The target is a YHS domain-containing protein from Algisphaera agarilytica.

Target sequence: MTAPQALSQADGNVDKNGVAIKGYDPVAYFPDHGGEATKGKKDITAEYNGAVYRFASEANRDVFLSDPEAYAPAYGGWCAYAMADGKPVTVDPKRFEVHDGRLFLFYRDWFTDTLKPWQKDRDTLRDRADRAWSEIVEESEG

Starting binder: QPVSLEEALARIRRFSREQLEALRRLIEAALRGEAKHARRRLRDAGVSEEDAAVIRNFFQNPDYETHRRVLAIVRALQ

Co-folded model of the target and the binder:
Amino acid sequence: MTAPQALSQADGNVDKNGVAIKGYDPVAYFPDHGGEATKGKKDITAEYNGAVYRFASEANRDVFLSDPEAYAPAYGGWCAYAMADGKPVTVDPKRFEVHDGRLFLFYRDWFTDTLKPWQKDRDTLRDRADRAWSEIVEESEG
Amino acid sequence: QPVSLEEALARIRRFSREQLEALRRLIEAALRGEAKHARRRLRDAGVSEEDAAVIRNFFQNPDYETHRRVLAIVRALQ
């Protein structure tokens, strides 16, 4: 009986089949594992906190399974910039930043690129996003 | 080259009411992660491709506070 069921993240950014990050490999973003947004394969998967993650290789899945919390995206996979305003906004999985060992994902379209303003004020926005996400998780658990 | 706030506003000030409405709706939608078809929506409202490119350049670069300030200005111009 572990309190980590609180990590199920009912509010996480997953598709209707529970797939996180639109099927991109969460490990591949990290510099030690390529440092690039890489699509995962349908048949190489793992479940963590109620989300299905896909991986580009068995090796990356093994890395994830050794420490899922280290590789899962911040804020349940919602846009980090928008999370500073407490809003769960979807992301472009190709727009990302790994900073201090954490994976952040960002909304982007033709008109808007939220990684840019994030990087101009990262520390402030991250602290706000951390607080906002904490409140979302607490409320959904309550 | 980054488009300045002054340059963006100079173009926006010349927008018709229909163009301002389209821009306002796009900014609001972008804040919700819902600004699909933005180029087409601006074109359908009569925004030239040149003006659309200037607007795109500006809105992809502002900080959080500036983004909201411009939305308020667009609302006030209507």
């Amino acid at each position: 009986m572990t309190a980590p069921q609180a990590l199920s993240q009912a509010d996480g950014n997953v598709d209707k089949n529970g797939v996180a990050i639109k099927g991109y490999d969460p490990v591949a973003y990290f510099p030690d594992h390529g440092g690039e947004a890489t699509k995962g394969k349908k048949d190489i998967t793992a479940e963590y906190n109620g989300a299905v993650y896909r991986f580009a290789s068995e090796a990356n899945r093994d890395v994830f399974l050794s420490d899922p919390e280290a590789y899962a995206p911040a804020y349940g996979g919602w846009c980090a910039y928008a999370m500073a305003d407490g809003k769960p906004v979807t992301v472009d999985p190709k727009r990302f930043e790994v900073h201090d060992g954490r994976l952040f994902l960002f909304y982007r379209d033709w008109f808007t690129d939220t990684l840019k303003p994030w990087q101009k004020d990262r520390d402030t926005l991250r602290d706000r996003a951390d607080r906002a996400w904490s409140e979302i998780v607490e409320e959904s658990e309550g | 080259q980054p488009v300045s706030l002054e340059e963006a506003l100079a173009r926006i000030r010349r927008f018709s009411r229909e163009q301002l409405e389209a821009l306002r709706r796009l900014i609001e939608a972008a804040l919700r992660g819902e600004a699909k078809h933005a180029r087409r929506r601006l074109r359908d409202a009569g925004v030239s491709e040149e003006d659309a490119a200037v607007i795109r350049n500006f809105f992809q670069n502002p900080d959080y506070e500036t983004h909201r300030r411009v939305l308020a200005i667009v609302r006030a111009l209507q």

Every structure and outcome here is a computed prediction, not a laboratory measurement.

## Arg68 to Gly

The bottom line on arginine 68 to glycine is far poorer predicted binding. In binder helix 5, Arg68 forms a salt bridge with target Asp85, though it lies near the like-charged Lys87. The variant has no reliable pose, suggesting that the starting design depends on this bridge or on a helix that glycine destabilizes.

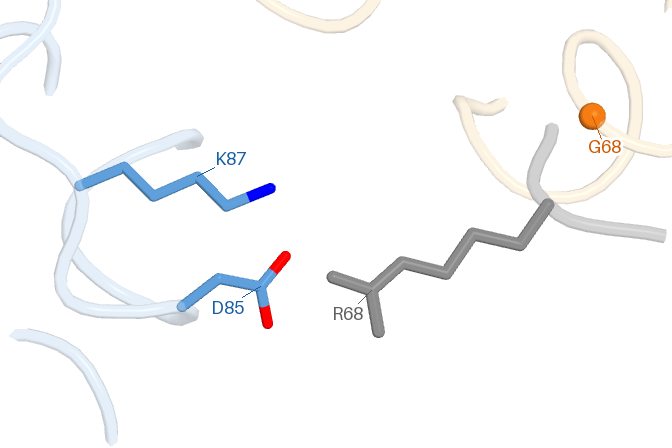
Arginine 68 (gray) to glycine (orange), with target Asp85 and Lys87 in blue. These views use one predicted model apiece and draw its polar contacts as dashes; only those that persist from model to model count as bonds in the text.

## Arg56 to His

The predicted effect of arginine 56 to histidine is strongly negative. From helix 4, Arg56 lies against target Trp110 and hydrogen-bonds to its backbone. With histidine, the binder cannot be placed confidently; a rigid ring may be unable to make both contacts.

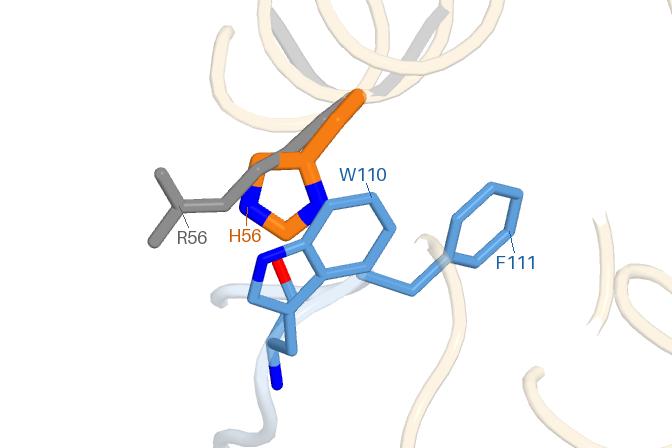
Arginine 56 to histidine, overlaid on the earlier pose, with target Trp110 and Phe111.

## Gly33 to Phe

With glycine 33 changed to phenylalanine, the binder's hold is predicted to tighten greatly. The loop glycine only grazes target Val89 and Tyr107, whereas the ring nestles against both and against Tyr81, Ala82 and Thr114. Covering this largely hydrophobic patch apparently outweighs losing the Arg68 salt bridge and binder Ala35's backbone hydrogen bond to Tyr107. This variant becomes the baseline.

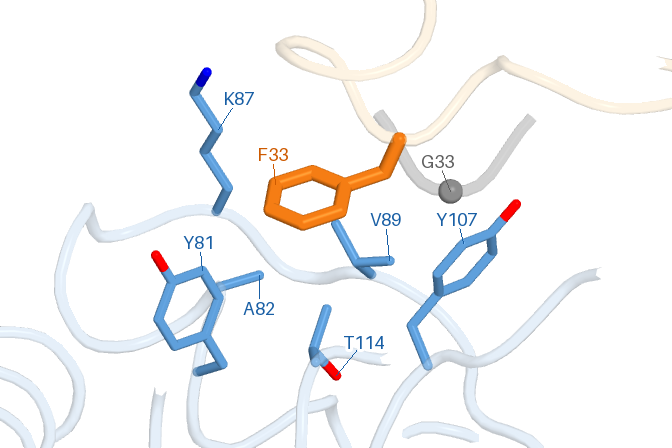
Glycine 33 to phenylalanine, with target Tyr81, Ala82, Val89, Tyr107 and Thr114.

## Gln60 to Ser

Glutamine 60 to serine comes down to much weaker predicted binding. Gln60, in helix 4, hydrogen-bonds to the backbone of target Trp110 and rests against Phe111. Serine only brushes target Asp113 and Lys116, and is probably too short to replace those contacts.

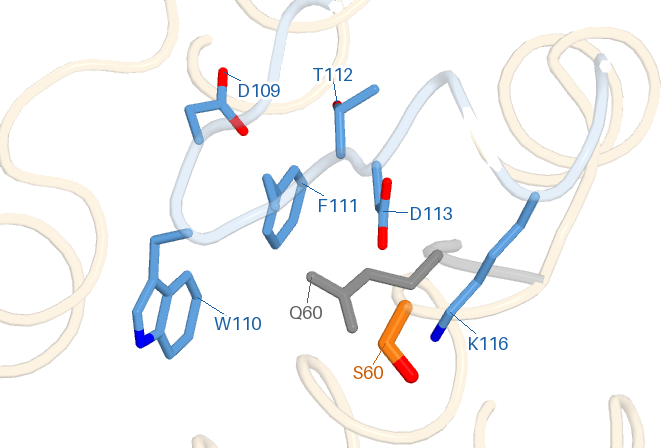
Glutamine 60 to serine, with target residues Asp109 through Asp113 and Lys116.

## Arg56 to Tyr

Arginine 56 to tyrosine has a sharply negative effect on modelled binding. Tyrosine could in principle stack on target Trp110 and donate a hydrogen bond, yet no dependable pose emerges. As with histidine, a ring seems a poor replacement for arginine's flexible chain.

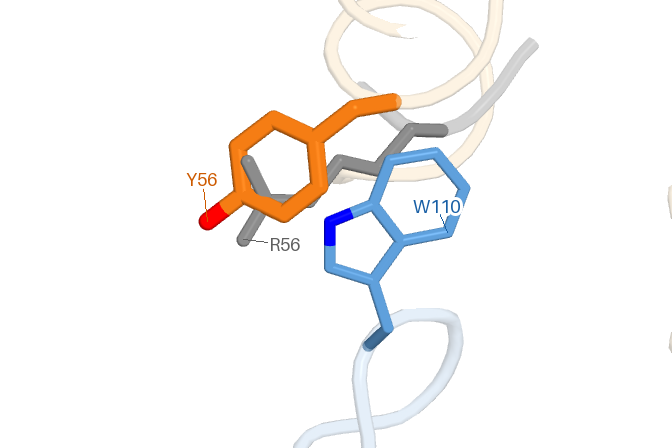
Arginine 56 to tyrosine, with target Trp110.

## Phe33 to Lys

Given phenylalanine 33 to lysine, the hold is expected to loosen severely. The ring's packing against the target patch around Tyr81 and Val89 gives way to an uncertain pose. Lysine probably covers this surface poorly, and burying its charge would be costly.

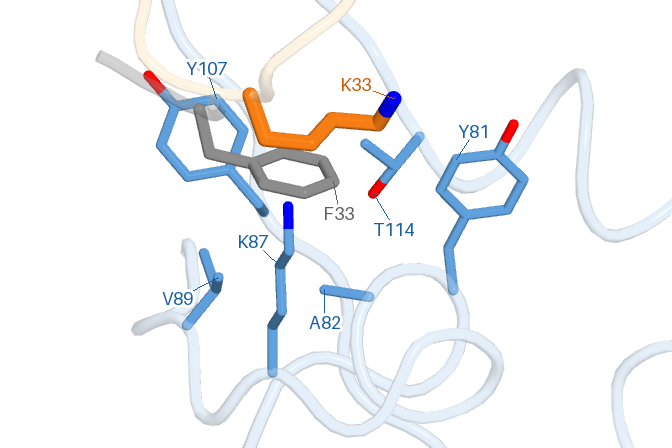
Phenylalanine 33 to lysine, with target Tyr81, Ala82, Val89, Tyr107 and Thr114.

## Pro62 to Glu

The net result of proline 62 to glutamate is improved predicted binding. The loop proline skims target Lys120, and glutamate skims both Lys120 and Pro117. Charge attraction or a freer backbone may help, but no salt bridge appears, and the contacts leave the gain unexplained. Glu62 joins the baseline.

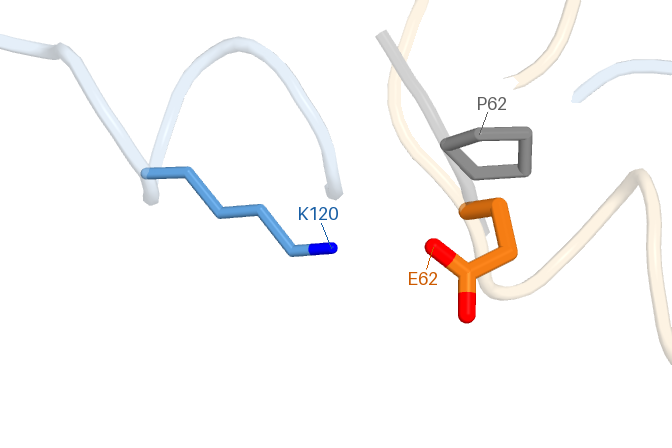
Proline 62 to glutamate, with target Lys120.

## Phe59 to Tyr

The computed effect of phenylalanine 59 to tyrosine is neutral. Either ring packs from helix 4 against target Phe111, so the hydroxyl seems tolerated, although binder Leu42 loses contact with target Trp110. The baseline keeps Phe59.

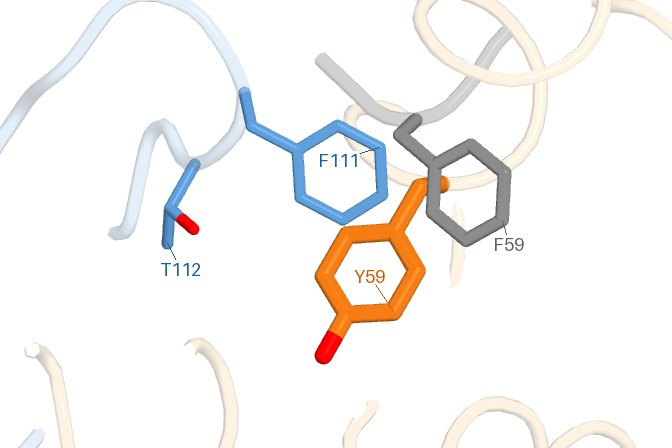
Phenylalanine 59 to tyrosine, with target Phe111 and Thr112.

## Ala35 to Leu

Once alanine 35 becomes leucine, the predicted hold slackens greatly. The loop alanine lightly touches target Tyr107 and Asp109, while leucine presses against Asp109 and Phe111. Binder Tyr64 gains contact with target Thr112, but binder Ala38 loses Phe111. The extra bulk may displace neighbors that already fit well.

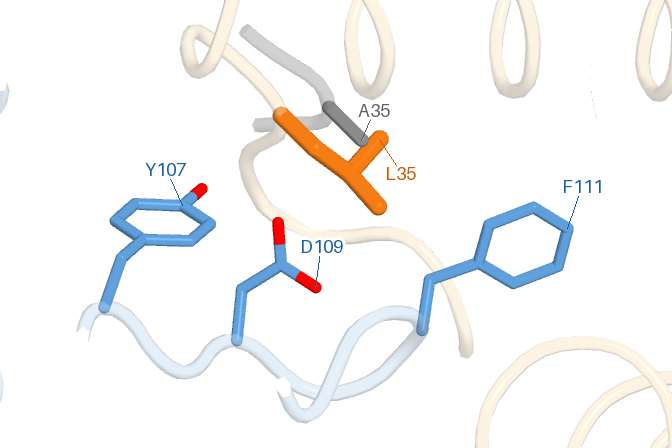
Alanine 35 to leucine, with target Tyr107, Asp109 and Phe111.

## Tyr64 to Leu

On balance, tyrosine 64 to leucine improves predicted binding. Both side chains pack from helix 5 against target Tyr81, so the contacts do not explain the difference. Leucine may simply fit that ring better or favor the helix. The substitution is carried forward.

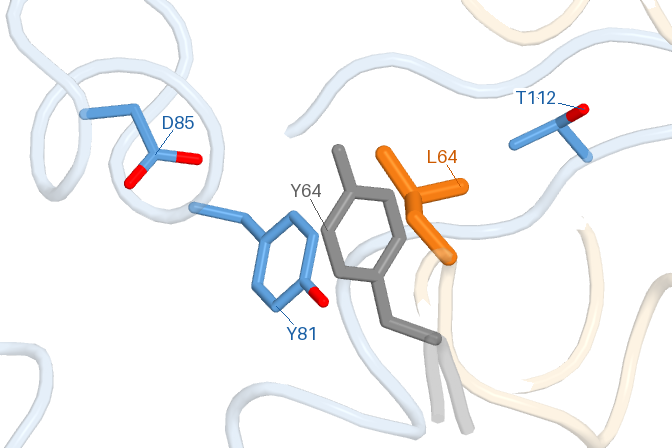
Tyrosine 64 to leucine, with target Tyr81, Asp85 and Thr112.

## Leu26 to Thr

The effect of leucine 26 to threonine on predicted binding is positive. Both residues contact target Phe111 from helix 2. Elsewhere, binder Phe33 gains a backbone hydrogen bond to target Tyr107 and renews its packing on Tyr81 and Thr114, while binder Gln60 and Asn61 lose hydrogen bonds to the target's Asp109 backbone and Lys116, respectively. The smaller side chain may let the Phe33 loop settle more closely. Thr26 enters the baseline.

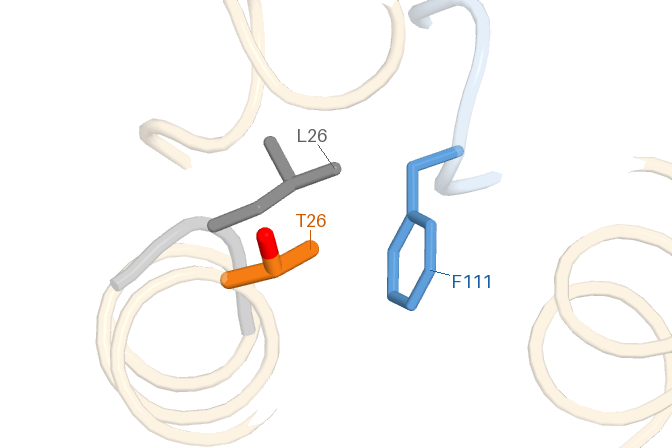
Leucine 26 to threonine, with target Phe111.

## Glu34 to Arg

With glutamate 34 changed to arginine, the hold is expected to stay about the same. This loop residue only grazes target Tyr107, and arginine adds a glancing contact with Asp109. Charge seems unimportant at so peripheral a site, and Glu34 stays.

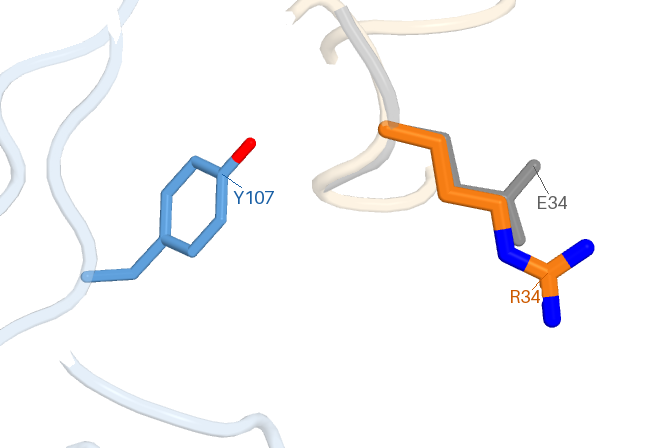
Glutamate 34 to arginine, with target Tyr107.

## Phe33 to Gly

The upshot of returning phenylalanine 33 to glycine is far poorer predicted binding. The ring's packing and the backbone bond to target Tyr107 give way to faint contacts with Val89, Thr90 and Tyr107. Binder Ala35 also loses target Phe111, and binder Lys36 its backbone bond to Asp109. The Arg68 salt bridge, the Ala35 bond to Tyr107 and binder Ile27's contact with Phe111 all return, but apparently cannot replace the ring.

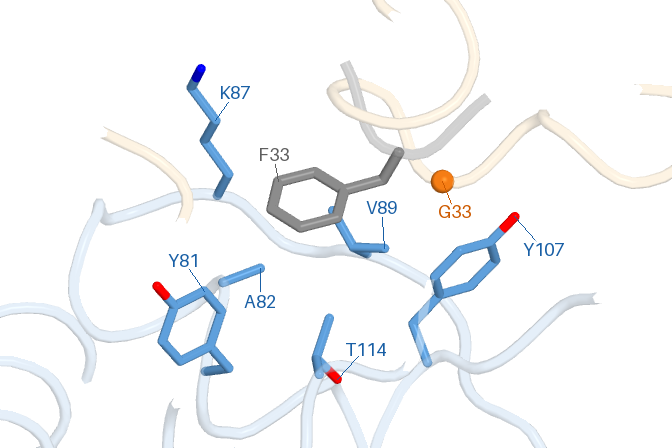
Phenylalanine 33 to glycine, with target Tyr81, Ala82, Val89, Tyr107 and Thr114.

## Leu31 to Met

Leucine 31 to methionine has an essentially neutral predicted effect. In helix 2, either side chain scarcely reaches target Lys87. Binder Ile55 gains contact with target Phe111 to no clear benefit, and Leu31 remains.

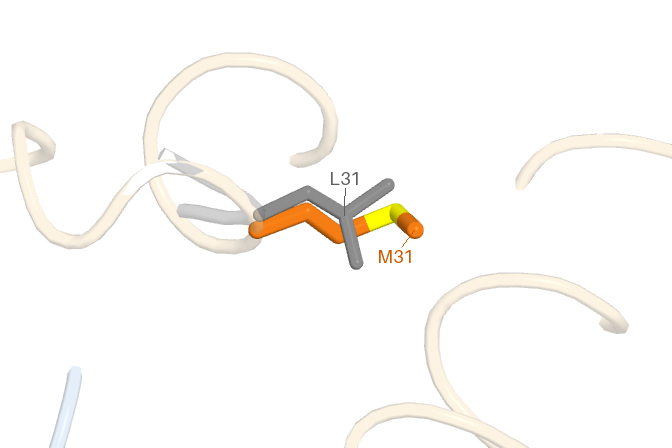
Leucine 31 to methionine, with no target residue near enough to draw.

## Lys36 to Arg

When lysine 36 becomes arginine, the modelled hold is little changed. This loop position hydrogen-bonds to target Asp109 through its backbone in both cases, which probably explains why the side chains are interchangeable. The baseline retains Lys36.

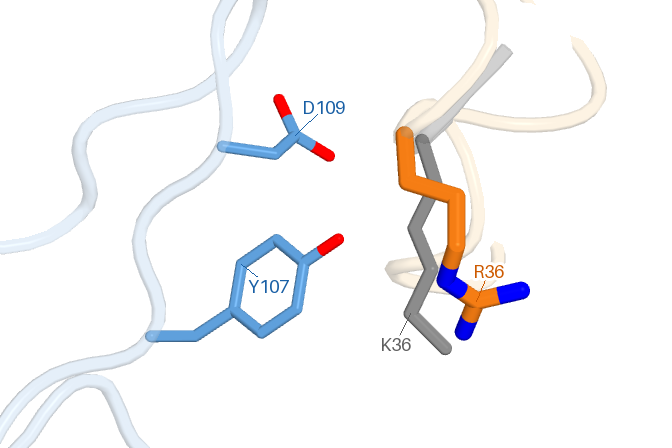
Lysine 36 to arginine, with target Tyr107 and Asp109.

## Asp63 to Gly

Overall, aspartate 63 to glycine leaves predicted binding unaffected. Both loop residues make only marginal contact with target Tyr81 and Pro117, so the carboxylate appears to contribute little. Asp63 is kept.

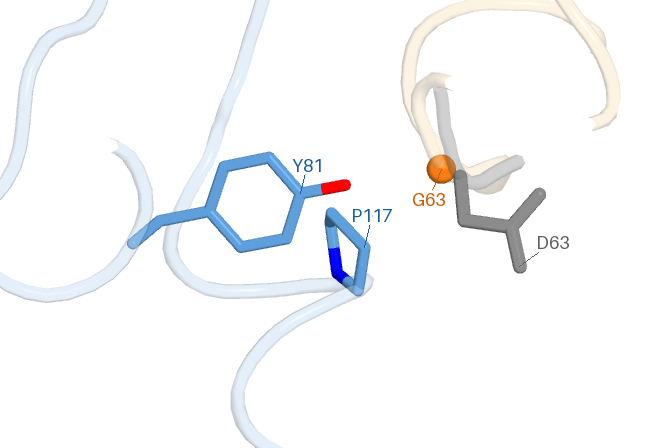
Aspartate 63 to glycine, with target Tyr81 and Pro117.

## Arg56 to Asn

The predicted effect of arginine 56 to asparagine is negative, though milder than that of either ring. Asparagine preserves the packing on target Trp110 and the bond to its backbone. Binder Ile27, Ala52 and Gln60 gain contacts with target Phe111, Trp110 and Asp109, respectively. However, binder Phe33 loses its bond to Tyr107, Ala35 its contact with Phe111, and Gln60 its contact with Thr112. The shorter side chain may reach Trp110 only by shifting the interface, and Arg56 stays.

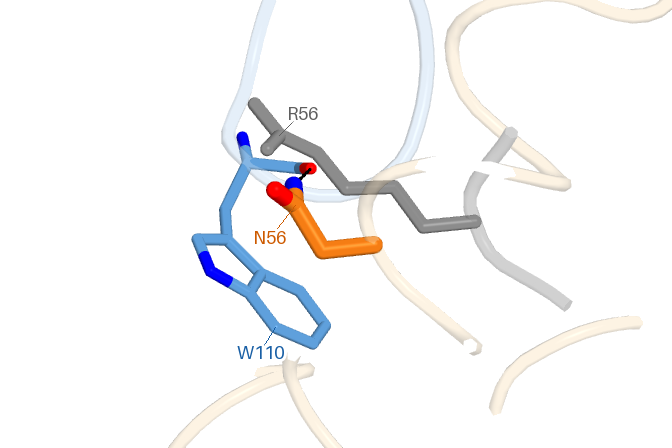
Arginine 56 to asparagine, with target Trp110.

## The resulting design

The best design combines glycine 33 to phenylalanine, proline 62 to glutamate, tyrosine 64 to leucine and leucine 26 to threonine. Its interface is confidently modelled, and its predicted binding is far better than that of the starting binder.

Final binder: QPVSLEEALARIRRFSREQLEALRRTIEAALRFEAKHARRRLRDAGVSEEDAAVIRNFFQNEDLETHRRVLAIVRALQ

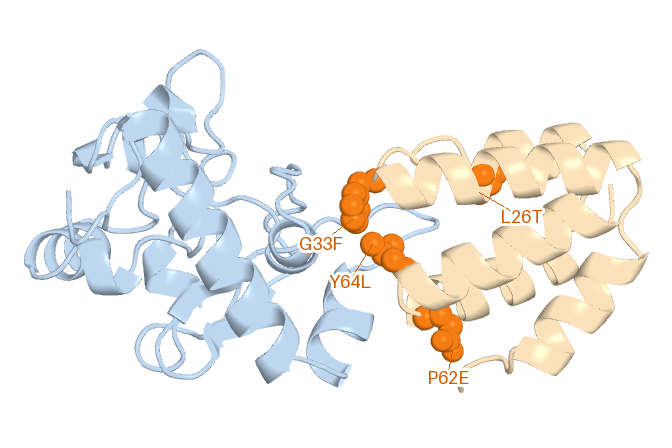
The final complex, with the target pale blue, the binder pale orange and the substituted side chains as orange spheres.

The predictions favor a binder that surrounds target Trp110 and Phe111 while covering the patch formed by Tyr81, Ala82, Val89, Tyr107 and Thr114. On the binder, that patch calls for a large hydrophobic ring at position 33, which gives the largest gain. Long, flexible hydrogen-bond donors, Arg56 and Gln60, suit the Trp110 backbone. Around target Phe111, the predictions favor a ring at binder position 59 and compact residues at 26 and 35. Leucine at 64 suits target Tyr81, and glutamate is preferred to proline at 62.

Binder positions 31, 34, 36 and 63 tolerate the substitutions tried. The changes to avoid are glycine or lysine at 33, leucine at 35, rings or a shorter side chain at 56, and serine at 60. Glycine at 68 is also disfavored, at least in the starting design, where Arg68 pairs with target Asp85.